Client: The target is a bacterial N-acetyltransferase domain-containing protein: MEIRIQKPTSADFPFIEWLWADKATTEVLGGPFTFPEEMRADWLKSKNLTANAYFIIKKGSESVGEVSFRDFEKGTAWLNIKVAARFRGQQIAQKAMQLFLDFFQNECAGIVMLDEVRQENKAGIAFLLKFGFKIIEEREQTVLLKWIKAAGKEESNE

The starting design is a 65-residue minibinder: MTEEEKEDKEIKETIEKYSSDLSDDEKDFAFRFARVVVKHNKKKTTLSTEQQTKRTMYKLFGITP

The predicted pose of the binder on its target:
């Protein structure tokens, strides 16, 4: 199994629109959402802005999810990752996140990745914890998780 | 105030209320996107304009696994 992340083109909209509308995939993410067709070009353009990065997750030739960050500023950004429900449990999110955080660190000078996750999304929280995120705030309905670039710390002490 | 002006105002107020870290450009994009969503779903949903706008902002800026 080969997992890759790849910049979207307009050819990816059938997949993106399906993914956002899929009930099984989105039930813990606020429910299905109908992507408005006339916003395709503007949305795709917004993903090429400097503060954002968006990738389609590929398993071989098959599109299986999306991973992105938004609001990059001073090394910090906010995570989105969504894998189609039928591809869960196959380590796809883990492999995609590894590729994505490598991109974030090495190409973007990323230091901190944040995600705010609904309390009821226990699988999402467990995934982030297993990948090395830490809970930094608990609220009634959500938890805030933080990943920090720790690999460079062993190079020197300041 | 027309029906459209009332909807636009409500969308903008919702974006301001729930946008903690969005830039002016991102708020403008959120408004334009949400406006299309609200127009498309008129009479197809029981969700309010505020609810549709919040869902739009979640999909654009706050999607989690």
């Amino acid at each position: 199994m080969e997992i890759r992340i790849q910049k979207p083109t307009s050819a990816d909209f059938p997949f993106i629109e399906w993914l956002w509308a899929d009930k099984a995939t989105t039930e813990v993410l606020g429910g299905p959402f109908t992507f408005p067709e006339e916003m395709r070009a503007d949305w795709l353009k917004s993903k090429n802005l400097t503060a954002n990065a968006y990738f389609i997750i590929k398993k071989g030739s098959e599109s299986v999810g999306e991973v992105s960050f938004r609001d990059f500023e001073k090394g910090t950004a906010w995570l989105n990752i969504k894998v189609a429900a039928r591809f869960r449990g196959q380590q796809i999110a883990q492999k995609a996140m590894q590729l994505f955080l490598d991109f974030f660190q090495n190409e973007c000078a990323g230091i901190v990745m944040l995600d705010e996750v609904r309390q009821e999304n226990k699988a999402g929280i467990a995934f982030l914890l297993k990948f090395g995120f830490k809970i930094i705030e608990e609220r009634e309905q959500t938890v805030l998780l933080k990943w920090i670039k720790a690999a460079g710390k062993e190079e020197s002490n300041e | 105030m027309t029906e459209e002006e009332k909807e636009d105002k409500e969308i903008k107020e919702t974006i301001e209320k729930y946008s903690s870290d969005l830039s002016d450009d991102e708020k403008d994009f959120a408004f334009r996107f949400a406006r299309v969503v609200v127009k498309h779903n008129k009479k197809k949903t029981t969700l309010s304009t505020e609810q549709q706008t919040k869902r739009t902002m979640y999909k654009l800026f706050g999607i989690t696994p």

What does the site look like?

Consultant: The target offers a hydrophobic patch of Phe33, Phe35, Pro36, Met39 and Trp43, with acidic Glu38 and Asp42 alongside. The binder's second helix covers it with Phe29, Val36, Val37 and its own Phe33. The third helix reaches target Trp20, Arg70 and the loop around Gly30. All structures and effects on binding here are computed, not measured.

Client: What does the first trial, F61Y in the binder's third helix, do?

Consultant: It is predicted to bind better. Binder Phe61 meets target Arg70 through a backbone hydrogen bond. Tyr61 keeps that bond and also rests against the arginine, suggesting that the more polar ring suits this charged neighbor. This becomes the working design.

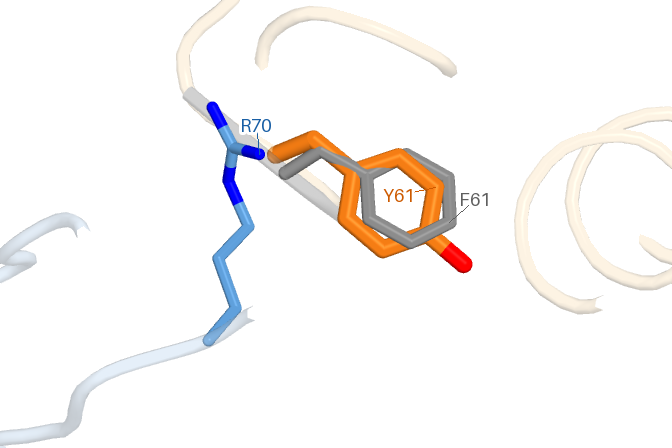
F61Y beside target Arg70, with the old side chain gray, the new one orange and target residues blue. Only one of the repeated predictions is pictured each time, with dashes for its possible hydrogen bonds; the text counts only contacts that most of the models share.

Client: And L60V, one position earlier?

Consultant: Predicted affinity decreases sharply, so leucine stays. Binder Leu60 only grazes target Trp20, Trp43 and Lys47, yet with valine the binder cannot be placed reliably. Valine branches close to the backbone and may unsettle the helix, though no contacts establish that.

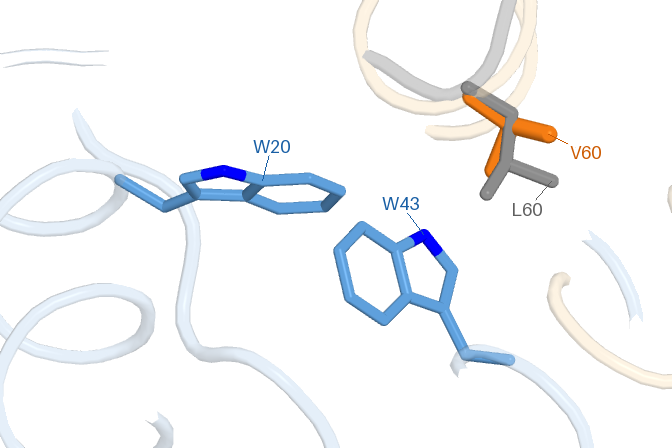
L60V laid onto the earlier design's pose, with target Trp20 and Trp43.

Client: What about K59A in the same helix?

Consultant: The calculation favors it. Binder Lys59 lies against target Trp20 and Phe33 and hydrogen bonds to the backbone of Leu29 and Gly31, but it also sits near target Lys82. Alanine keeps both aromatic contacts, and relief from charge repulsion plausibly outweighs the lost bonds. Ala59 is carried forward.

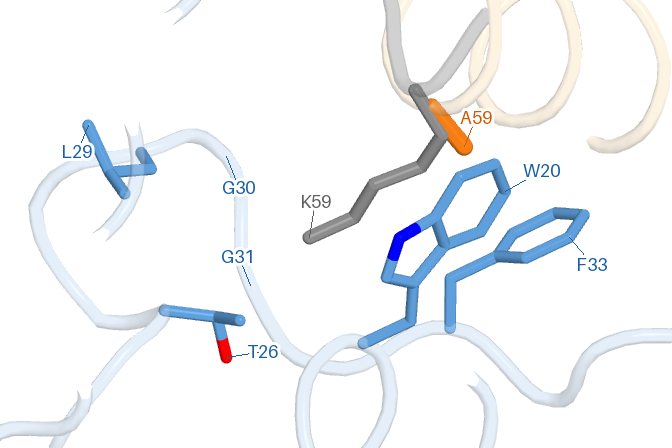
K59A among target Trp20, Leu29, Gly31 and Phe33.

Client: How do F33R and L60Y fare together?

Consultant: The pair comes out behind in the prediction and is dropped. Binder Phe33 spans the hydrophobic patch, whereas Arg33 retains only Met39 and forms a salt bridge to target Asp42. Tyr60 meets target Met39 and Trp43 and hydrogen bonds to Asp42. The binder shifts, and its Phe29 loses its packing. Neither replacement can be blamed alone.

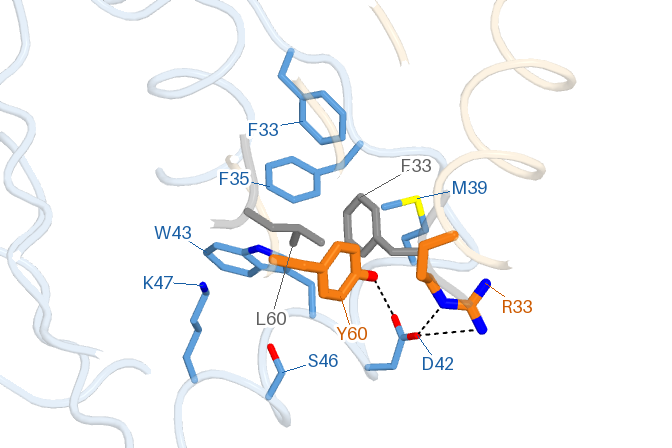
F33R and L60Y with target Phe33, Phe35, Met39, Asp42 and Trp43.

Client: Does T56A, in the third helix, change anything?

Consultant: Predicted binding is about the same. Either side chain touches target Phe33, so threonine's hydroxyl seems dispensable there. Elsewhere, binder Arg55 gains contact with that ring while binder Phe33 loses target Trp43, among other adjustments. The working design keeps Thr56.

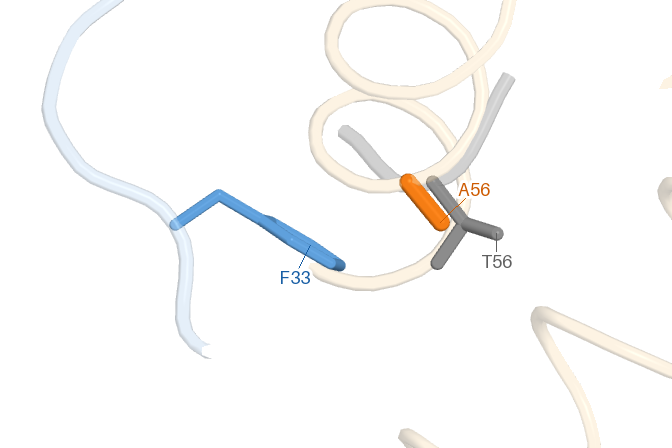
T56A next to target Phe33.

Client: And R32F, in the second helix?

Consultant: It comes out level in the prediction. Binder Arg32 gives up its salt bridge with target Asp42, and phenylalanine lies against Met39 and Asp42 instead. That packing, with new hydrogen bonds from binder Ser23 and Glu26, may compensate. Arg32 stays.

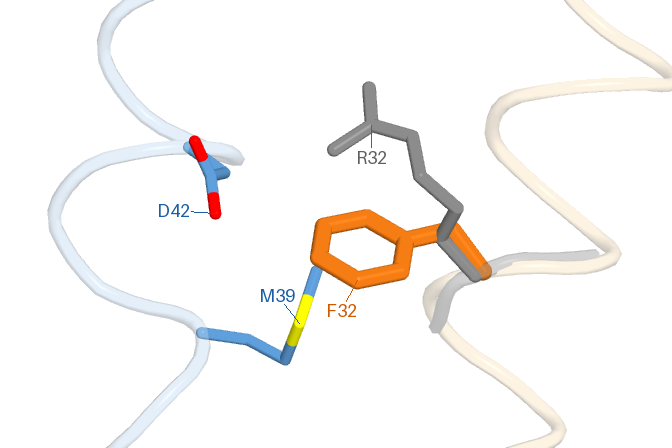
R32F with target Met39 and Asp42.

Client: What happens with Y58Q, in the third helix?

Consultant: Predicted affinity increases. Binder Tyr58 lies along target Leu29 and Gly30 and bonds to the Leu29 backbone, while glutamine merely brushes Gly30 and Arg118. Those local contacts don't explain the gain. A new salt bridge from binder Glu26 to target Arg70 may contribute, although binder Asp21 also nears the like-charged target Glu116. Gln58 joins the working design.

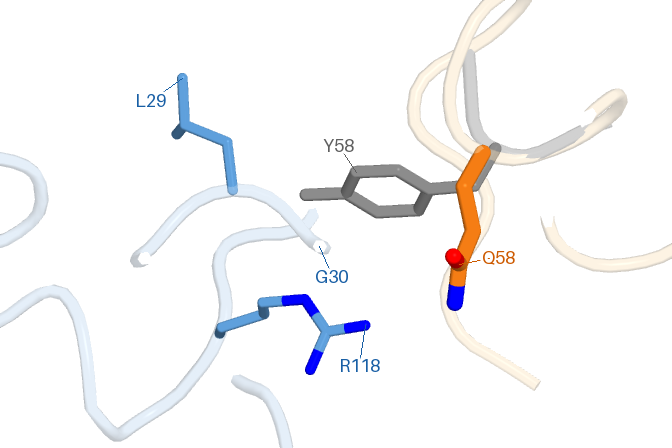
Y58Q near target Leu29, Gly30 and Arg118.

Client: F29Y adds a hydroxyl in the second helix. What follows?

Consultant: It is strongly disfavored by the calculation. Binder Phe29 nestles against target Met39, Asp42, Trp43 and Ser46. Tyrosine bonds to the Trp43 backbone but loses packing on Asp42 and Trp43, and binder Glu26 and Tyr61 lose their polar links to target Arg70. Accommodating the hydroxyl probably pulls the ring out of a close fit. Phe29 is retained.

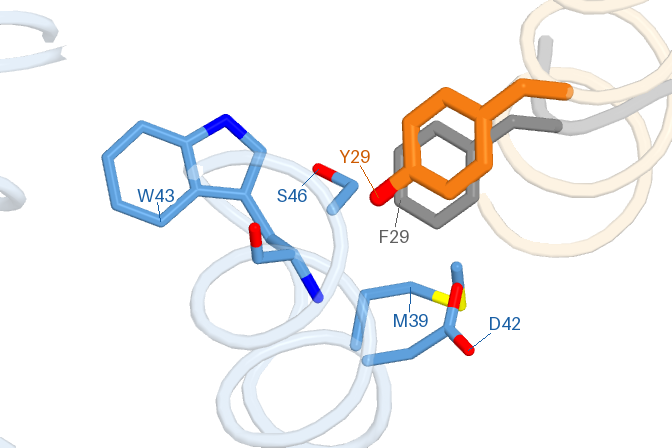
F29Y against target Met39, Asp42, Trp43 and Ser46.

Client: How about Y61W together with I63L, in the loop after the third helix?

Consultant: That combination is expected to hurt and is set aside. Binder Trp61 still leans on target Arg70, but its backbone hydrogen bond moves to Asn80. Leu63, like isoleucine, makes only glancing contact. Binder Glu26 loses its bridge to Arg70 as other contacts form nearby. The trial cannot separate the two replacements.

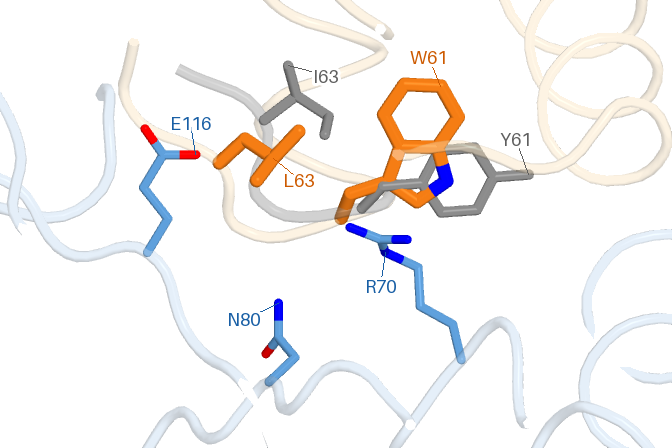
Y61W and I63L with target Arg70, Asn80 and Glu116.

Client: What does L60W do?

Consultant: It is predicted to bind far worse, so Leu60 remains. Tryptophan presses against target Trp20, Trp43 and Lys47, which leucine only skims. However, binder Phe33 loses Trp43, and the salt bridge and Tyr61 backbone bond to target Arg70 disappear. The bulky ring may make its contacts at its neighbors' expense.

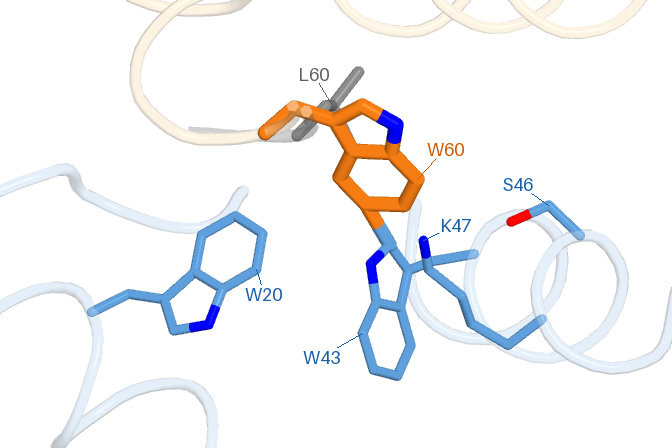
L60W among target Trp20, Trp43, Ser46 and Lys47.

Client: And F33V in the binder's second helix?

Consultant: It falls far behind in the prediction and is discarded. Valine reaches target Pro36 and Met39 but misses Phe33, Phe35 and Trp43. It is hydrophobic, yet apparently too short to replace a ring that gathers those aromatic residues around it.

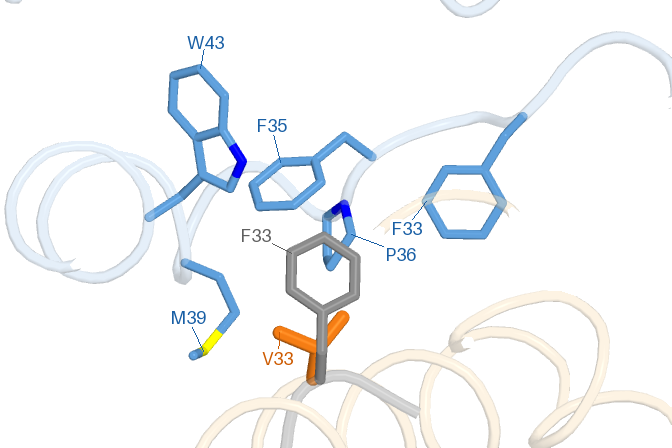
F33V facing target Phe33, Phe35, Pro36, Met39 and Trp43.

Client: What about F33I, one carbon larger?

Consultant: Predicted affinity decreases steeply against the working design, which keeps phenylalanine. Of the target patch, isoleucine holds only Met39. The position seems to need the reach and flat face of a ring, and branching near the backbone may also suit the helix poorly.

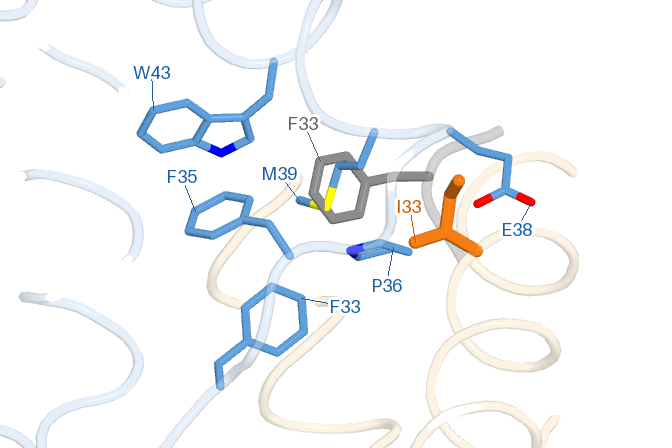
F33I with target Phe33, Phe35, Pro36, Glu38, Met39 and Trp43.

Client: How does S23V fare, in the loop before the second helix?

Consultant: The calculation disfavors it. Binder Ser23 is only lightly in touch with target Asp71. Val23 gains a backbone hydrogen bond there, but binder Glu26 trades its Arg70 bridge and Asp71 packing for a bond to target Asn52. A nonpolar side chain may be ill suited to this polar edge. Serine stays.

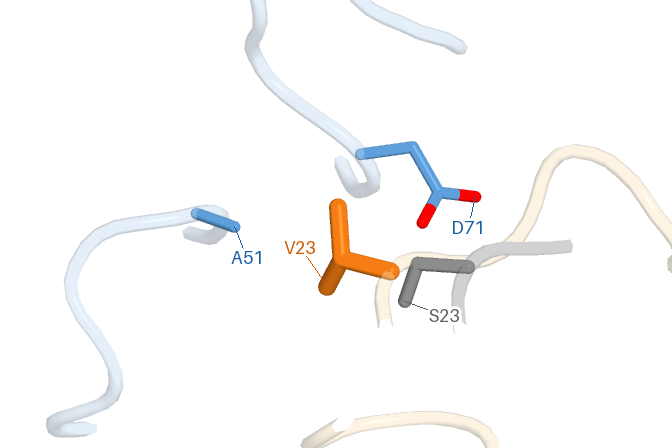
S23V beside target Ala51 and Asp71.

Client: What is the effect of L60Q?

Consultant: Predicted affinity is essentially unchanged, and leucine is kept. Glutamine settles against target Trp20, so a polar residue of roughly leucine's size appears tolerable. The Glu26 and Tyr61 polar links to target Arg70 vanish, perhaps offset by binder Leu22 meeting Arg70 and Ser23 bonding to Asp71. Those same shifts accompany L60W, so they alone are unlikely to explain that result.

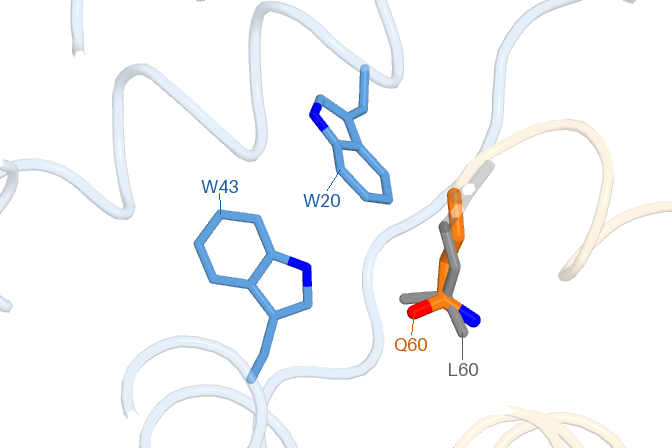
L60Q near target Trp20 and Trp43.

Client: And E26N with H40K, at opposite ends of the second helix?

Consultant: Together they come out ahead in the prediction, and both enter the working design. Binder Glu26 bridges to target Arg70 but sits beside negatively charged Asp71. Neutral Asn26 instead hydrogen bonds to Asp71 and Asn52, while binder Leu22 and Ser23 gain contacts with Arg70 and Asp71, respectively. Lys40 turns histidine's hydrogen bond with target Glu38 into a salt bridge. Both plausibly improve the charge match, but their shares are unknown.

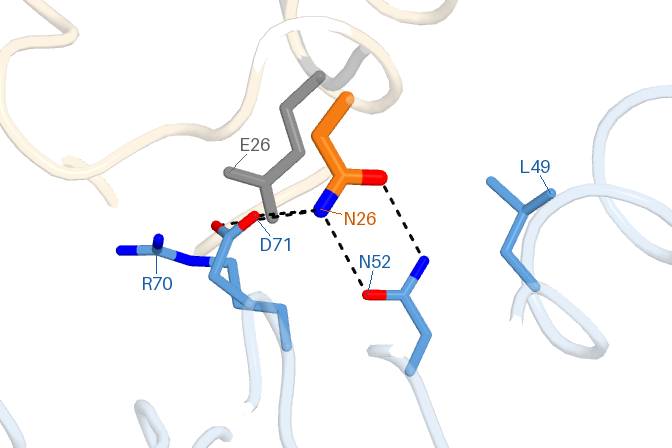
E26N among target Leu49, Asn52, Arg70 and Asp71.

Client: What does R32K do?

Consultant: The calculation has no real preference. Lysine preserves the salt bridge to target Asp42 and adds contact with Met39, so either positive side chain seems to serve. The working design keeps Arg32.

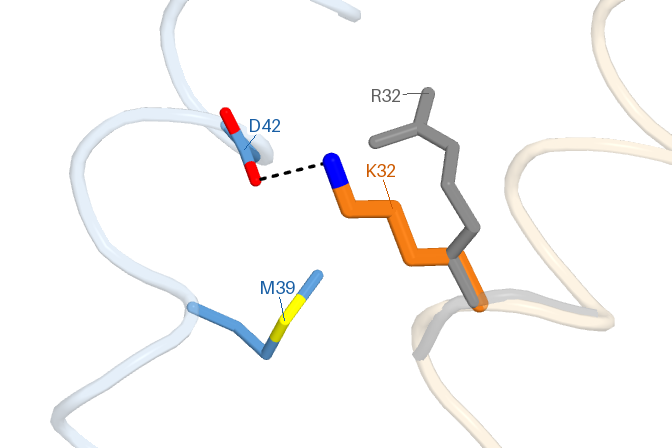
R32K beside target Met39 and Asp42.

Client: Which design is best overall?

Consultant: The one carrying E26N, H40K, Y58Q, K59A and F61Y. It is predicted to bind far better than the start, with a confidently modelled interface: MTEEEKEDKEIKETIEKYSSDLSDDNKDFAFRFARVVVKKNKKKTTLSTEQQTKRTMQALYGITP

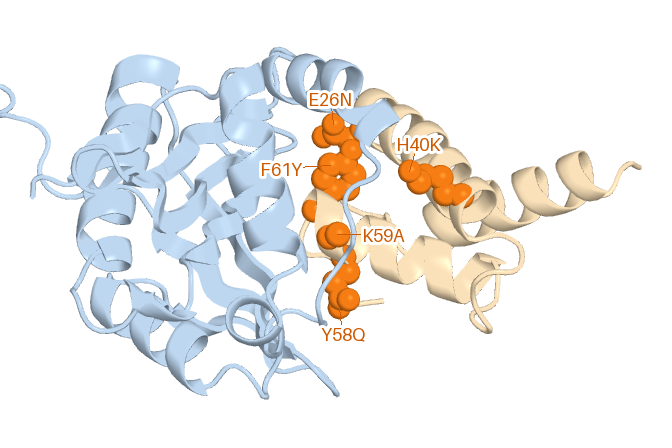
The whole final complex, with the target pale blue, the binder pale orange and side chains that differ from the start as orange spheres.

Client: So what does this target want from a binder?

Consultant: The predictions favor phenylalanines at binder positions 29 and 33, covering the surface around target Met39 and Trp43, with binder Val36 and Val37 beside them over Pro36. On the third helix they favor a small, uncharged Ala59 against target Trp20 and Phe33, and Tyr61 against Arg70. They also prefer Gln58, which in the final model touches target Gly30 and hydrogen bonds to Arg118. Position 60 suits a medium-sized residue such as leucine or glutamine, despite its light contact.

Around the edge, the favored combination puts neutral Asn26 by target Asp71 and positive Lys40 by Glu38, with binder Ser23 also bonding to Asp71. Binder position 32 accepts arginine, lysine or phenylalanine, and position 56 accepts threonine or alanine. The predictions argue most strongly against a hydroxyl on the ring at 29, valine or isoleucine at 33, and valine or tryptophan at 60, and less strongly against valine at 23.